Ranking minibinder variants against an archaeal TusA family sulfurtransferase

Target sequence: MDASTMTTEASRPRTHGVVDTRGLLCPYPFIQAKLALESLPHGTTVEILTDSEATATSSIPILAERNGYTFTVTERGGVWRLLVTKP

Starting binder sequence: SIERELRRLNRRFARLVREGRAESPEGRRVADRIMELLRRSAERSAHGVPFDRNGRPLVGGARSPDEARERLFRNMIEFFRDGDYDALPMLAAR

This is the structural model for those sequences.
């Protein structure tokens, strides 16, 4: 029963994969992230990749705080990786 | 470049939204072009992005690819309508 990588919610086959927005012009990194988060069940974690500092350090954090999502951010080589969980 | 063309299309779509013409044939063509450029941009990544091979967004909770595309279209309209995101991210305040 306890598959370590398996989500048991709706048809989400696992933790929802990656919303990779690198190379996208504003505002599409944010629009894509928002759409993914709004469309997923509670308890879902989304990995978001962006090369936009404003998206990673401002837009998504603000959205998360306003909606009660939790998140972590790491940065490496101009790429920000956010893990955002919809409680 | 893809970036330059997206900026041009963003301005054109924003204008169409303000004119109430986002859902006209021209507005839909512009949005379709934007979505195609987003799909091409995503393909340069080794990671998945929520678009299917037909350029339709894969959105959780959507019952079909066409529904997912319509939701993205609606979110684009909401974003470009003045005031929807004024209190949110700095890039949305442009």
């Amino acid at each position: 029963m306890d598959a370590s990588t398996m989500t048991t919610e709706a048809s989400r086959p696992r933790t929802h994969g990656v919303v990779d927005t690198r190379g996208l012009l504003c505002p599409y990194p944010f629009i894509q992230a928002k759409l993914a988060l709004e469309s997923l069940p509670h308890g879902t974690t989304v990995e978001i990749l962006t090369d936009s500092e404003a998206t990673a350090t401002s837009s998504i954090p603000i959205l998360a705080e306003r909606n009660g999502y939790t998140f972590t951010v790491t940065e490496r080589g101009g790429v920000w990786r956010l893990l955002v969980t919809k409680p | 470049s893809i970036e330059r063309e997206l900026r041009r299309l963003n301005r054109r779509f924003a204008r169409l939204v303000r004119e109430g013409r986002a859902e006209s044939p021209e507005g839909r063509r512009v949005a379709d072009r934007i979505m195609e450029l987003l799909r091409r941009s995503a393909e340069r990544s080794a990671h998945g992005v929520p678009f299917d091979r037909n350029g339709r967004p894969l959105v959780g909770g959507a019952r079909s690819p066409d529904e997912a595309r319509e939701r993205l279209f609606r979110n684009m309209i909401e974003f470009f309508r003045d005031g929807d995101y004024d209190a949110l991210p700095m890039l949305a305040a442009r």

All structures and binding outcomes here are computed, and none has been tested by experiment.

Design 1. Binder asparagine 75 to alanine in helix 3, with leucine 91 to glutamate in helix 4, ranks higher than the start. Asn75 lies against target Ile31 and Leu35, while alanine keeps only Leu35. Position 91 lets go of target Pro27, and binder Asp84 gains a salt bridge to target Arg66. Removing an amide from a hydrophobic patch may help, though neither substitution is isolated. This becomes the parent for further substitutions.

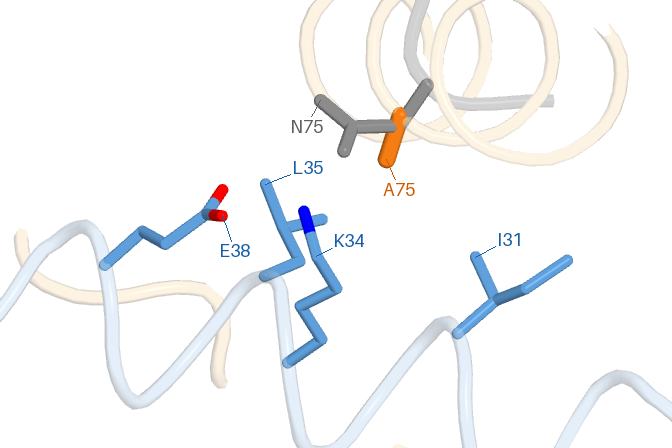
Asparagine 75 to alanine near target Ile31 and Leu35, with the old side chain gray, the new one orange and target residues blue. These views use one predicted model apiece and draw its polar contacts as dashes; some don't hold up in repeat predictions, and the text doesn't count them.

Design 2. Alanine 75 to phenylalanine, paired with proline 89 to threonine in helix 4, is predicted to bind far worse. The ring meets target Leu35 and Glu38, position 89 loses target Ser58, and the binder shifts, separating its Met76 from target Tyr28. Phenylalanine may be too bulky here, although losing the proline could also matter. The parent stays.

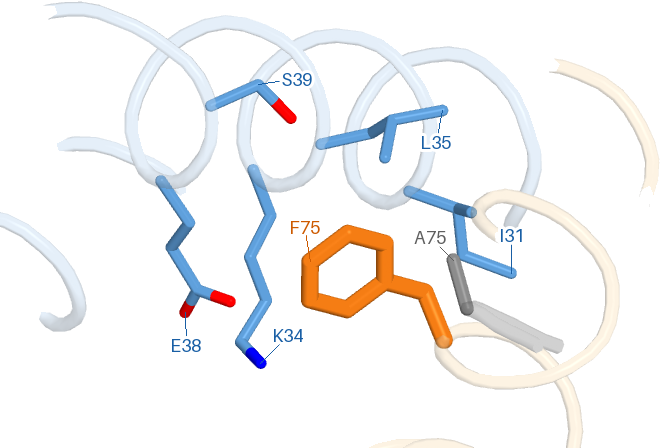
Alanine 75 to phenylalanine beside target Ile31, Leu35 and Glu38.

Design 3. Two loop substitutions, leucine 58 to phenylalanine and tyrosine 85 to glutamine, leave the ranking about level. Position 58 trades target Val19 for glancing contacts with Gln32, Leu35 and Ala36, while glutamine loses the tyrosine's packing against target Phe30 and Lys34. The binder repositions, and new contacts elsewhere may compensate. Neither substitution is kept.

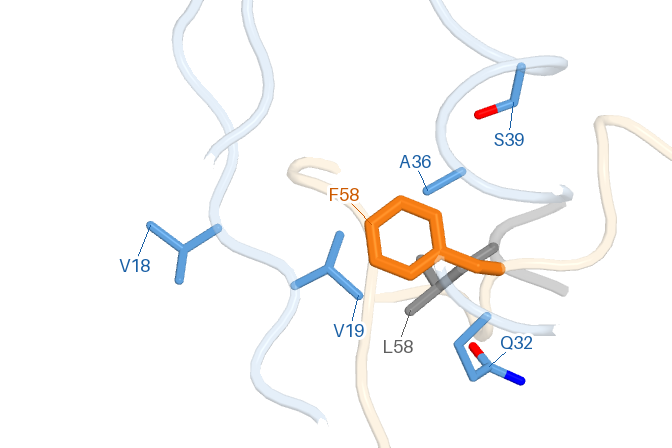
Leucine 58 to phenylalanine near target Val19, Gln32 and Ala36, with the old binder overlaid on the new pose.

Design 4. With leucine 72 to methionine in helix 3 and glutamate 91 back to leucine, predicted binding improves. Leu72 sits against target Gln32 and Leu35, whereas methionine reaches Tyr28 and Ile31. Leu91 only grazes target Cys26. In the shifted pose, binder Leu38 meets target Leu25, binder Ala42 meets target Tyr28, and binder Asn10 moves its hydrogen bond from target Tyr28 to the Cys26 backbone. Flexible methionine may fit this hydrophobic surface better, but the gain belongs to the pair. This is the new parent.

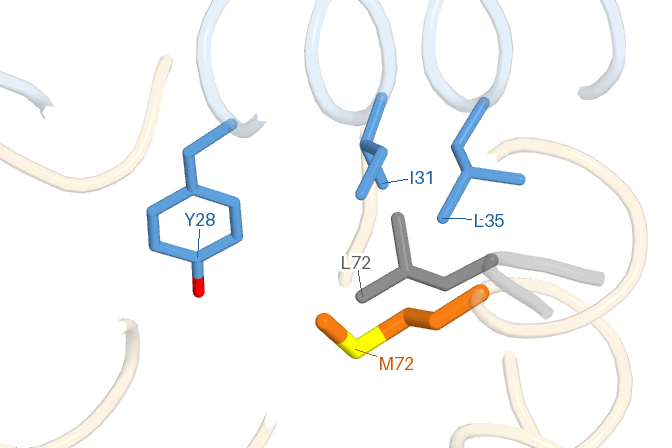
Leucine 72 to methionine near target Tyr28, Ile31 and Leu35, with the old binder overlaid on the new pose.

Design 5. Alanine 75 to glutamate, on its own, is predicted to be very harmful. Alanine fits against target Ile31 and Lys34. Glutamate forms a salt bridge with that lysine and touches Leu35, but also approaches the negative target Glu38. The binder moves, losing helix 2 contacts with target Leu25 and Tyr28. Added bulk and charge repulsion probably outweigh the salt bridge, and Ala75 stays.

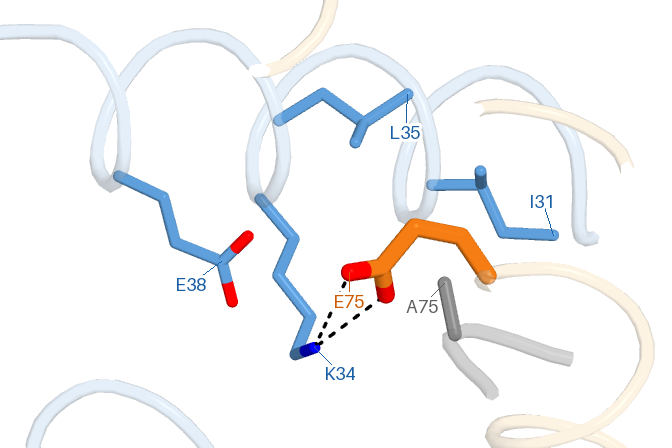
Alanine 75 to glutamate beside target Lys34, Leu35 and Glu38.

Design 6. Changing glutamate 78 to tyrosine in helix 3 ranks far lower than the parent. Glu78 rests against target Phe30 and Lys34 and makes salt bridges to Lys34 and Arg66. Tyrosine retains only the packing against Lys34, and the pose changes. A neutral ring apparently cannot replace a carboxylate between these positive side chains, so glutamate remains.

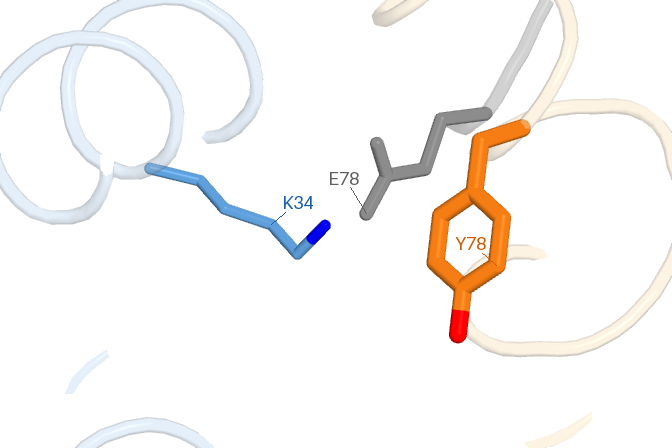
Glutamate 78 to tyrosine near target Lys34, with the old binder overlaid on the new pose.

Design 7. Histidine 47 to tryptophan and phenylalanine 51 to methionine, both in the loop after helix 2, are together predicted to bind worse. His47 leans on target Arg22, while tryptophan finds no lasting partner. Position 51 merely brushes target Val18 either way. The lost arginine contact may contribute, as may binder Glu78 slipping off target Phe30. Both substitutions are dropped.

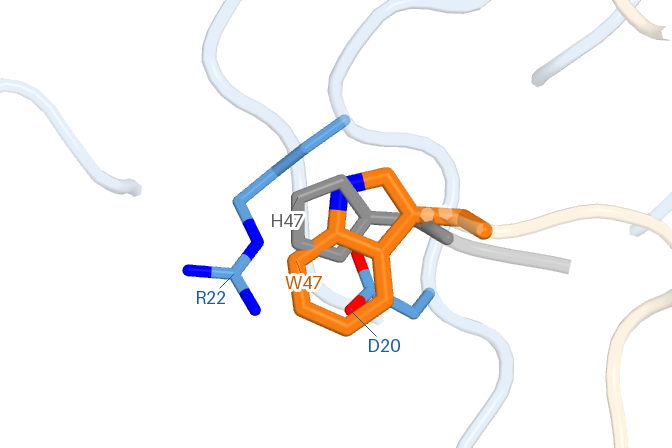
Histidine 47 to tryptophan beside target Asp20 and Arg22.

Design 8. Phenylalanine 79 to glutamine in helix 3, plus alanine 93 to phenylalanine in helix 4, lowers the ranking sharply. Phe79 nestles among target Cys26, Pro27, Phe30 and Ser59, while glutamine contacts Phe30 and Ile31 in an altered pose. Position 93 has no stable target contact before or after, making the loss of the ring at 79 the likelier cause. The parent is unchanged.

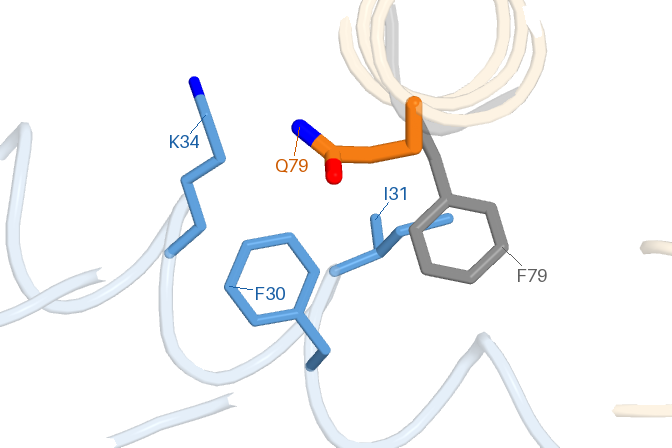
Phenylalanine 79 to glutamine near target Phe30 and Ile31, with the old binder overlaid on the new pose.

Design 9. Leucine 6 to valine in helix 1 and leucine 38 to methionine in helix 2 are predicted to be harmless together. Valine still reaches target Leu25, and position 38 keeps target Tyr28 while exchanging Leu25 for Pro27. Both replacements are hydrophobic, which plausibly preserves coverage of this nonpolar stretch. Neither is carried forward.

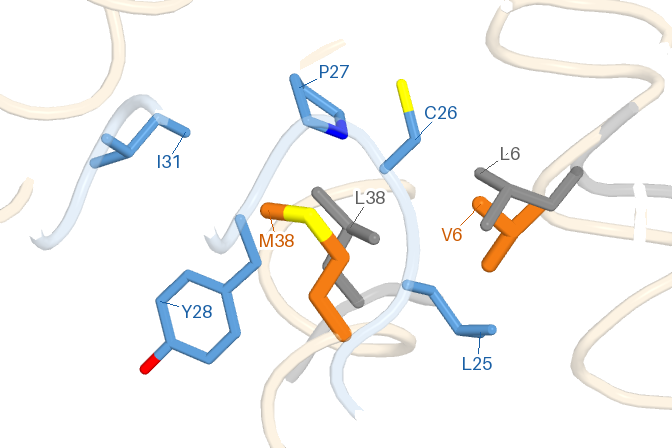
Leucine 38 to methionine and leucine 6 to valine around target Leu25, Pro27 and Tyr28.

Design 10. Combining asparagine 10 to isoleucine in helix 1 with leucine 58 to serine makes predicted binding far worse. Isoleucine's side chain cannot reproduce the asparagine's hydrogen bond to the target Cys26 backbone, and it only skims Cys26 and Pro27. Serine gives up the leucine's contacts with target Val19 and Ala36. Either loss could matter, and this pair cannot separate them. The parent stands.

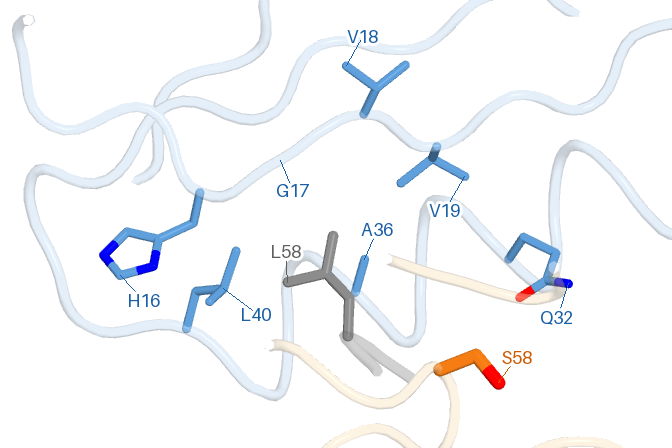
Leucine 58 to serine near target Val19, Gln32 and Ala36.

Design 11. Aspartate 52 to leucine in the long loop, with alanine 93 to phenylalanine, ranks about the same. Asp52 grazes target Gly17, and leucine extends that faint contact to His16 and Val18. Phe93 just reaches target Leu25. These peripheral side chains probably bury too little surface to help, and a new salt bridge from binder Arg71 to target Glu38 brings no evident gain. Neither substitution is retained.

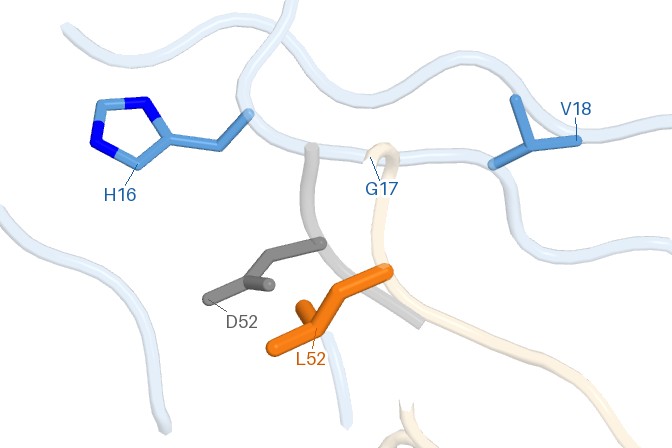
Aspartate 52 to leucine beside target His16, Gly17 and Val18.

Design 12. Proline 50 to valine in the same loop, together with alanine 75 to methionine, ranks lower. Valine firms up a weak contact with target Val19, and methionine adds target Leu35 to Ile31 and Lys34. However, binder His47 loses target Arg22, and binder Met76 loses target Ile31. Extra bulk at 75 or a changed loop shape may disturb these neighbors. The pair is set aside.

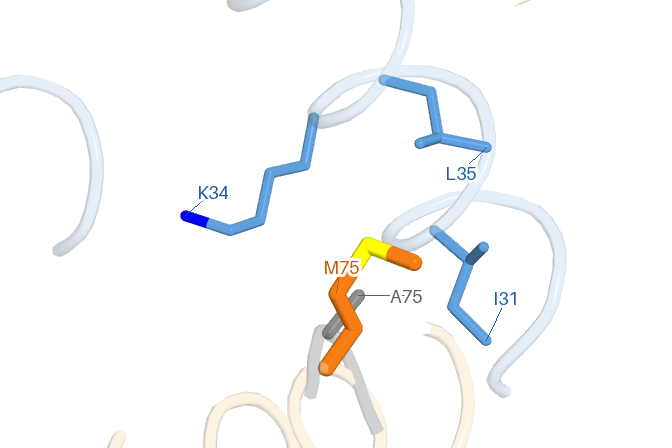
Alanine 75 to methionine beside target Ile31, Lys34 and Leu35.

Design 13. The loop substitutions histidine 47 to asparagine and leucine 88 to isoleucine make little difference to predicted binding. Packing against target Arg22 fades to a light touch on Asp20 and Arg22, and position 88 loses target Ala54. Neither original contact seems essential, which suggests that losing Arg22 alone does not explain design 7. The parent carries on.

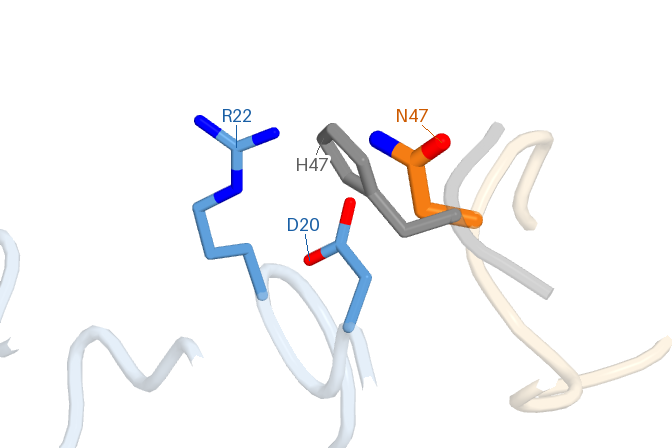
Histidine 47 to asparagine near target Asp20 and Arg22.

Design 14. Phenylalanine 79 to histidine, as a single substitution, is predicted to bind much worse. Histidine keeps target Pro27 and picks up Ile31, but loses Cys26, Phe30 and Ser59. As the binder shifts, its Leu38 and Ser41 leave target Leu25. Taken with the glutamine variant, this suggests the site needs a large hydrophobic group, which a smaller polar ring cannot supply. Phe79 stays.

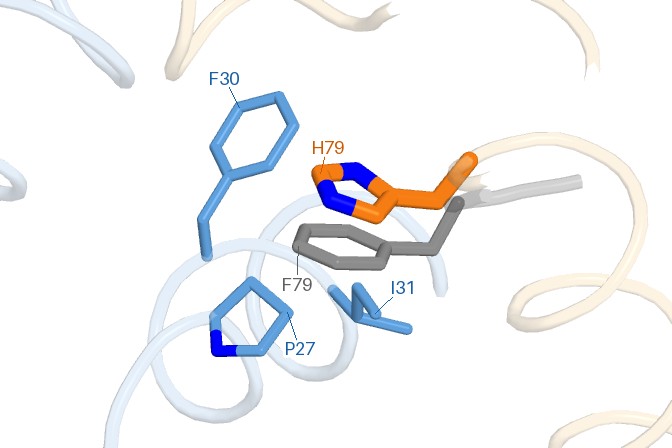
Phenylalanine 79 to histidine near target Pro27, Phe30 and Ile31, with the old binder overlaid on the new pose.

Design 15. Leucine 38 to aspartate with leucine 91 to glutamine ranks far lower. Aspartate still touches target Tyr28 but loses Leu25, while position 91 gives up only a marginal contact with target Cys26. Methionine at 38 also loses Leu25 and is tolerated, so the likelier problem is a short, charged side chain against a hydrophobic surface. Both leucines remain.

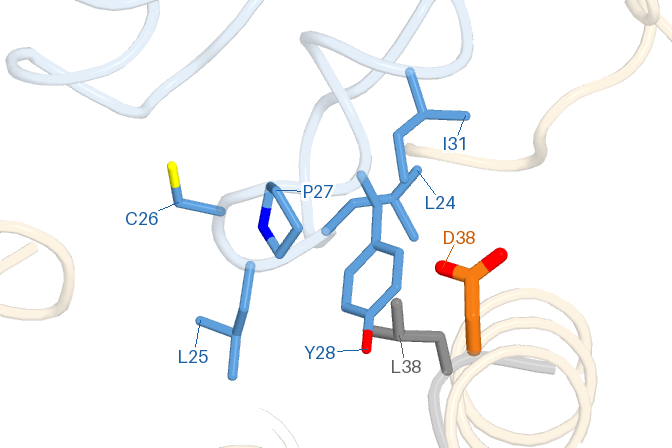
Leucine 38 to aspartate beside target Leu25, Pro27 and Tyr28.

Design 16. Leucine 58 to isoleucine and leucine 88 to isoleucine are predicted to be neutral as a pair. Position 58 keeps target Ala36 but loses Val19, and position 88 again parts from target Ala54. These loop contacts appear to contribute little, although a salt bridge from binder Arg71 to target Glu38 could offset their loss. Neither substitution is adopted.

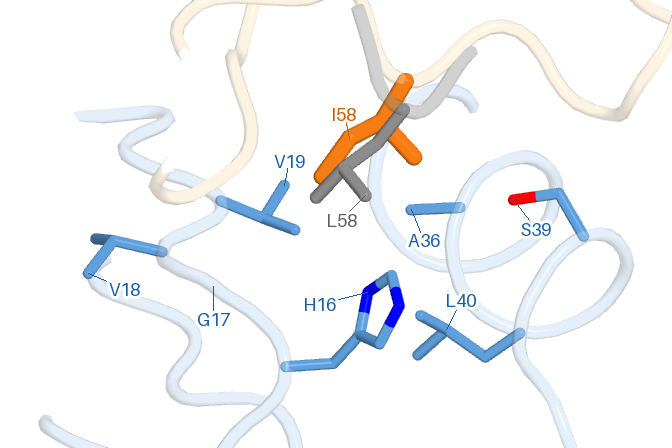
Leucine 58 to isoleucine near target Val19 and Ala36.

Design 17. Glycine 83 to glutamine, in the loop after helix 3, is predicted to be helpful. Glycine has no side chain and scarcely reaches target Ile62. Glutamine hydrogen bonds to target Ser58 and rests against Ser59. As the only substitution it accounts for the gain, probably because its long side chain brings an amide to these small polar residues. This design becomes the parent.

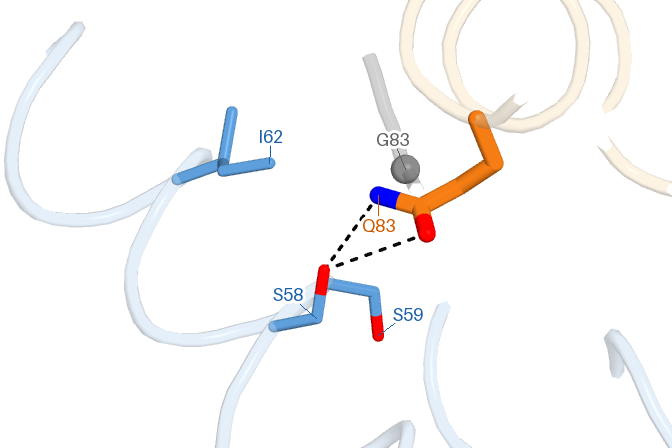
Glycine 83 to glutamine beside target Ser58, Ser59 and Ile62.

Design 18. Glycine 48 to histidine and leucine 58 to threonine, both in the long loop, rank roughly level with the new parent. Position 48 hardly contacts target Asp20 in either form. Threonine loses target Ala36, while binder Pro50 and Phe51 settle against target Tyr28. Tolerance of a small polar residue at 58 points toward Asn10 as the more important loss in design 10, without proving it. The parent is kept.

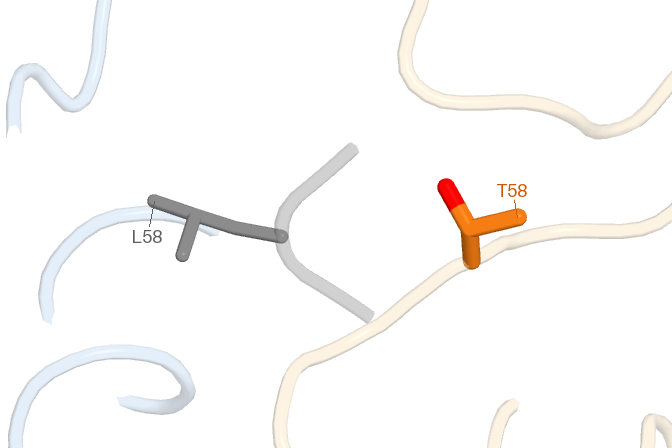
Leucine 58 to threonine, with the old binder overlaid on the new pose and no target residue near enough to draw.

The best overall is design 17, which ranks far above the start and has a confidently predicted interface. It carries leucine 72 to methionine, asparagine 75 to alanine and glycine 83 to glutamine.

Final binder sequence: SIERELRRLNRRFARLVREGRAESPEGRRVADRIMELLRRSAERSAHGVPFDRNGRPLVGGARSPDEARERMFRAMIEFFRDQDYDALPMLAAR

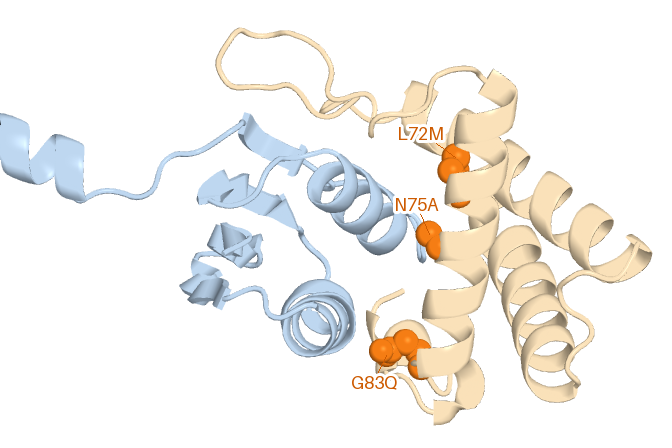
The final complex, with the target pale blue, the binder pale orange and side chains that differ from the start as orange spheres.

The predictions favor a binder that covers the target's largely hydrophobic surface from Leu25 to Ile31 with nonpolar side chains. The clearest preference is phenylalanine at binder position 79, supported by leucine or methionine at 38. Methionine at 72 also fits, though its benefit is never isolated. At 75, facing target Ile31 and Lys34, alanine is preferred: every design with a larger residue there ranks below its alanine counterpart.

Around that core, the models favor matched polar partners: binder Glu78 for target Lys34 and Arg66, binder Gln83 for target Ser58, and probably binder Asn10 for the target Cys26 backbone. Binder positions 52, 58 and 88 accept some variation without evident gain. The predictions argue against polar replacements at 79, removing the charge at 78, bulk or negative charge at 75, and probably charge at 38.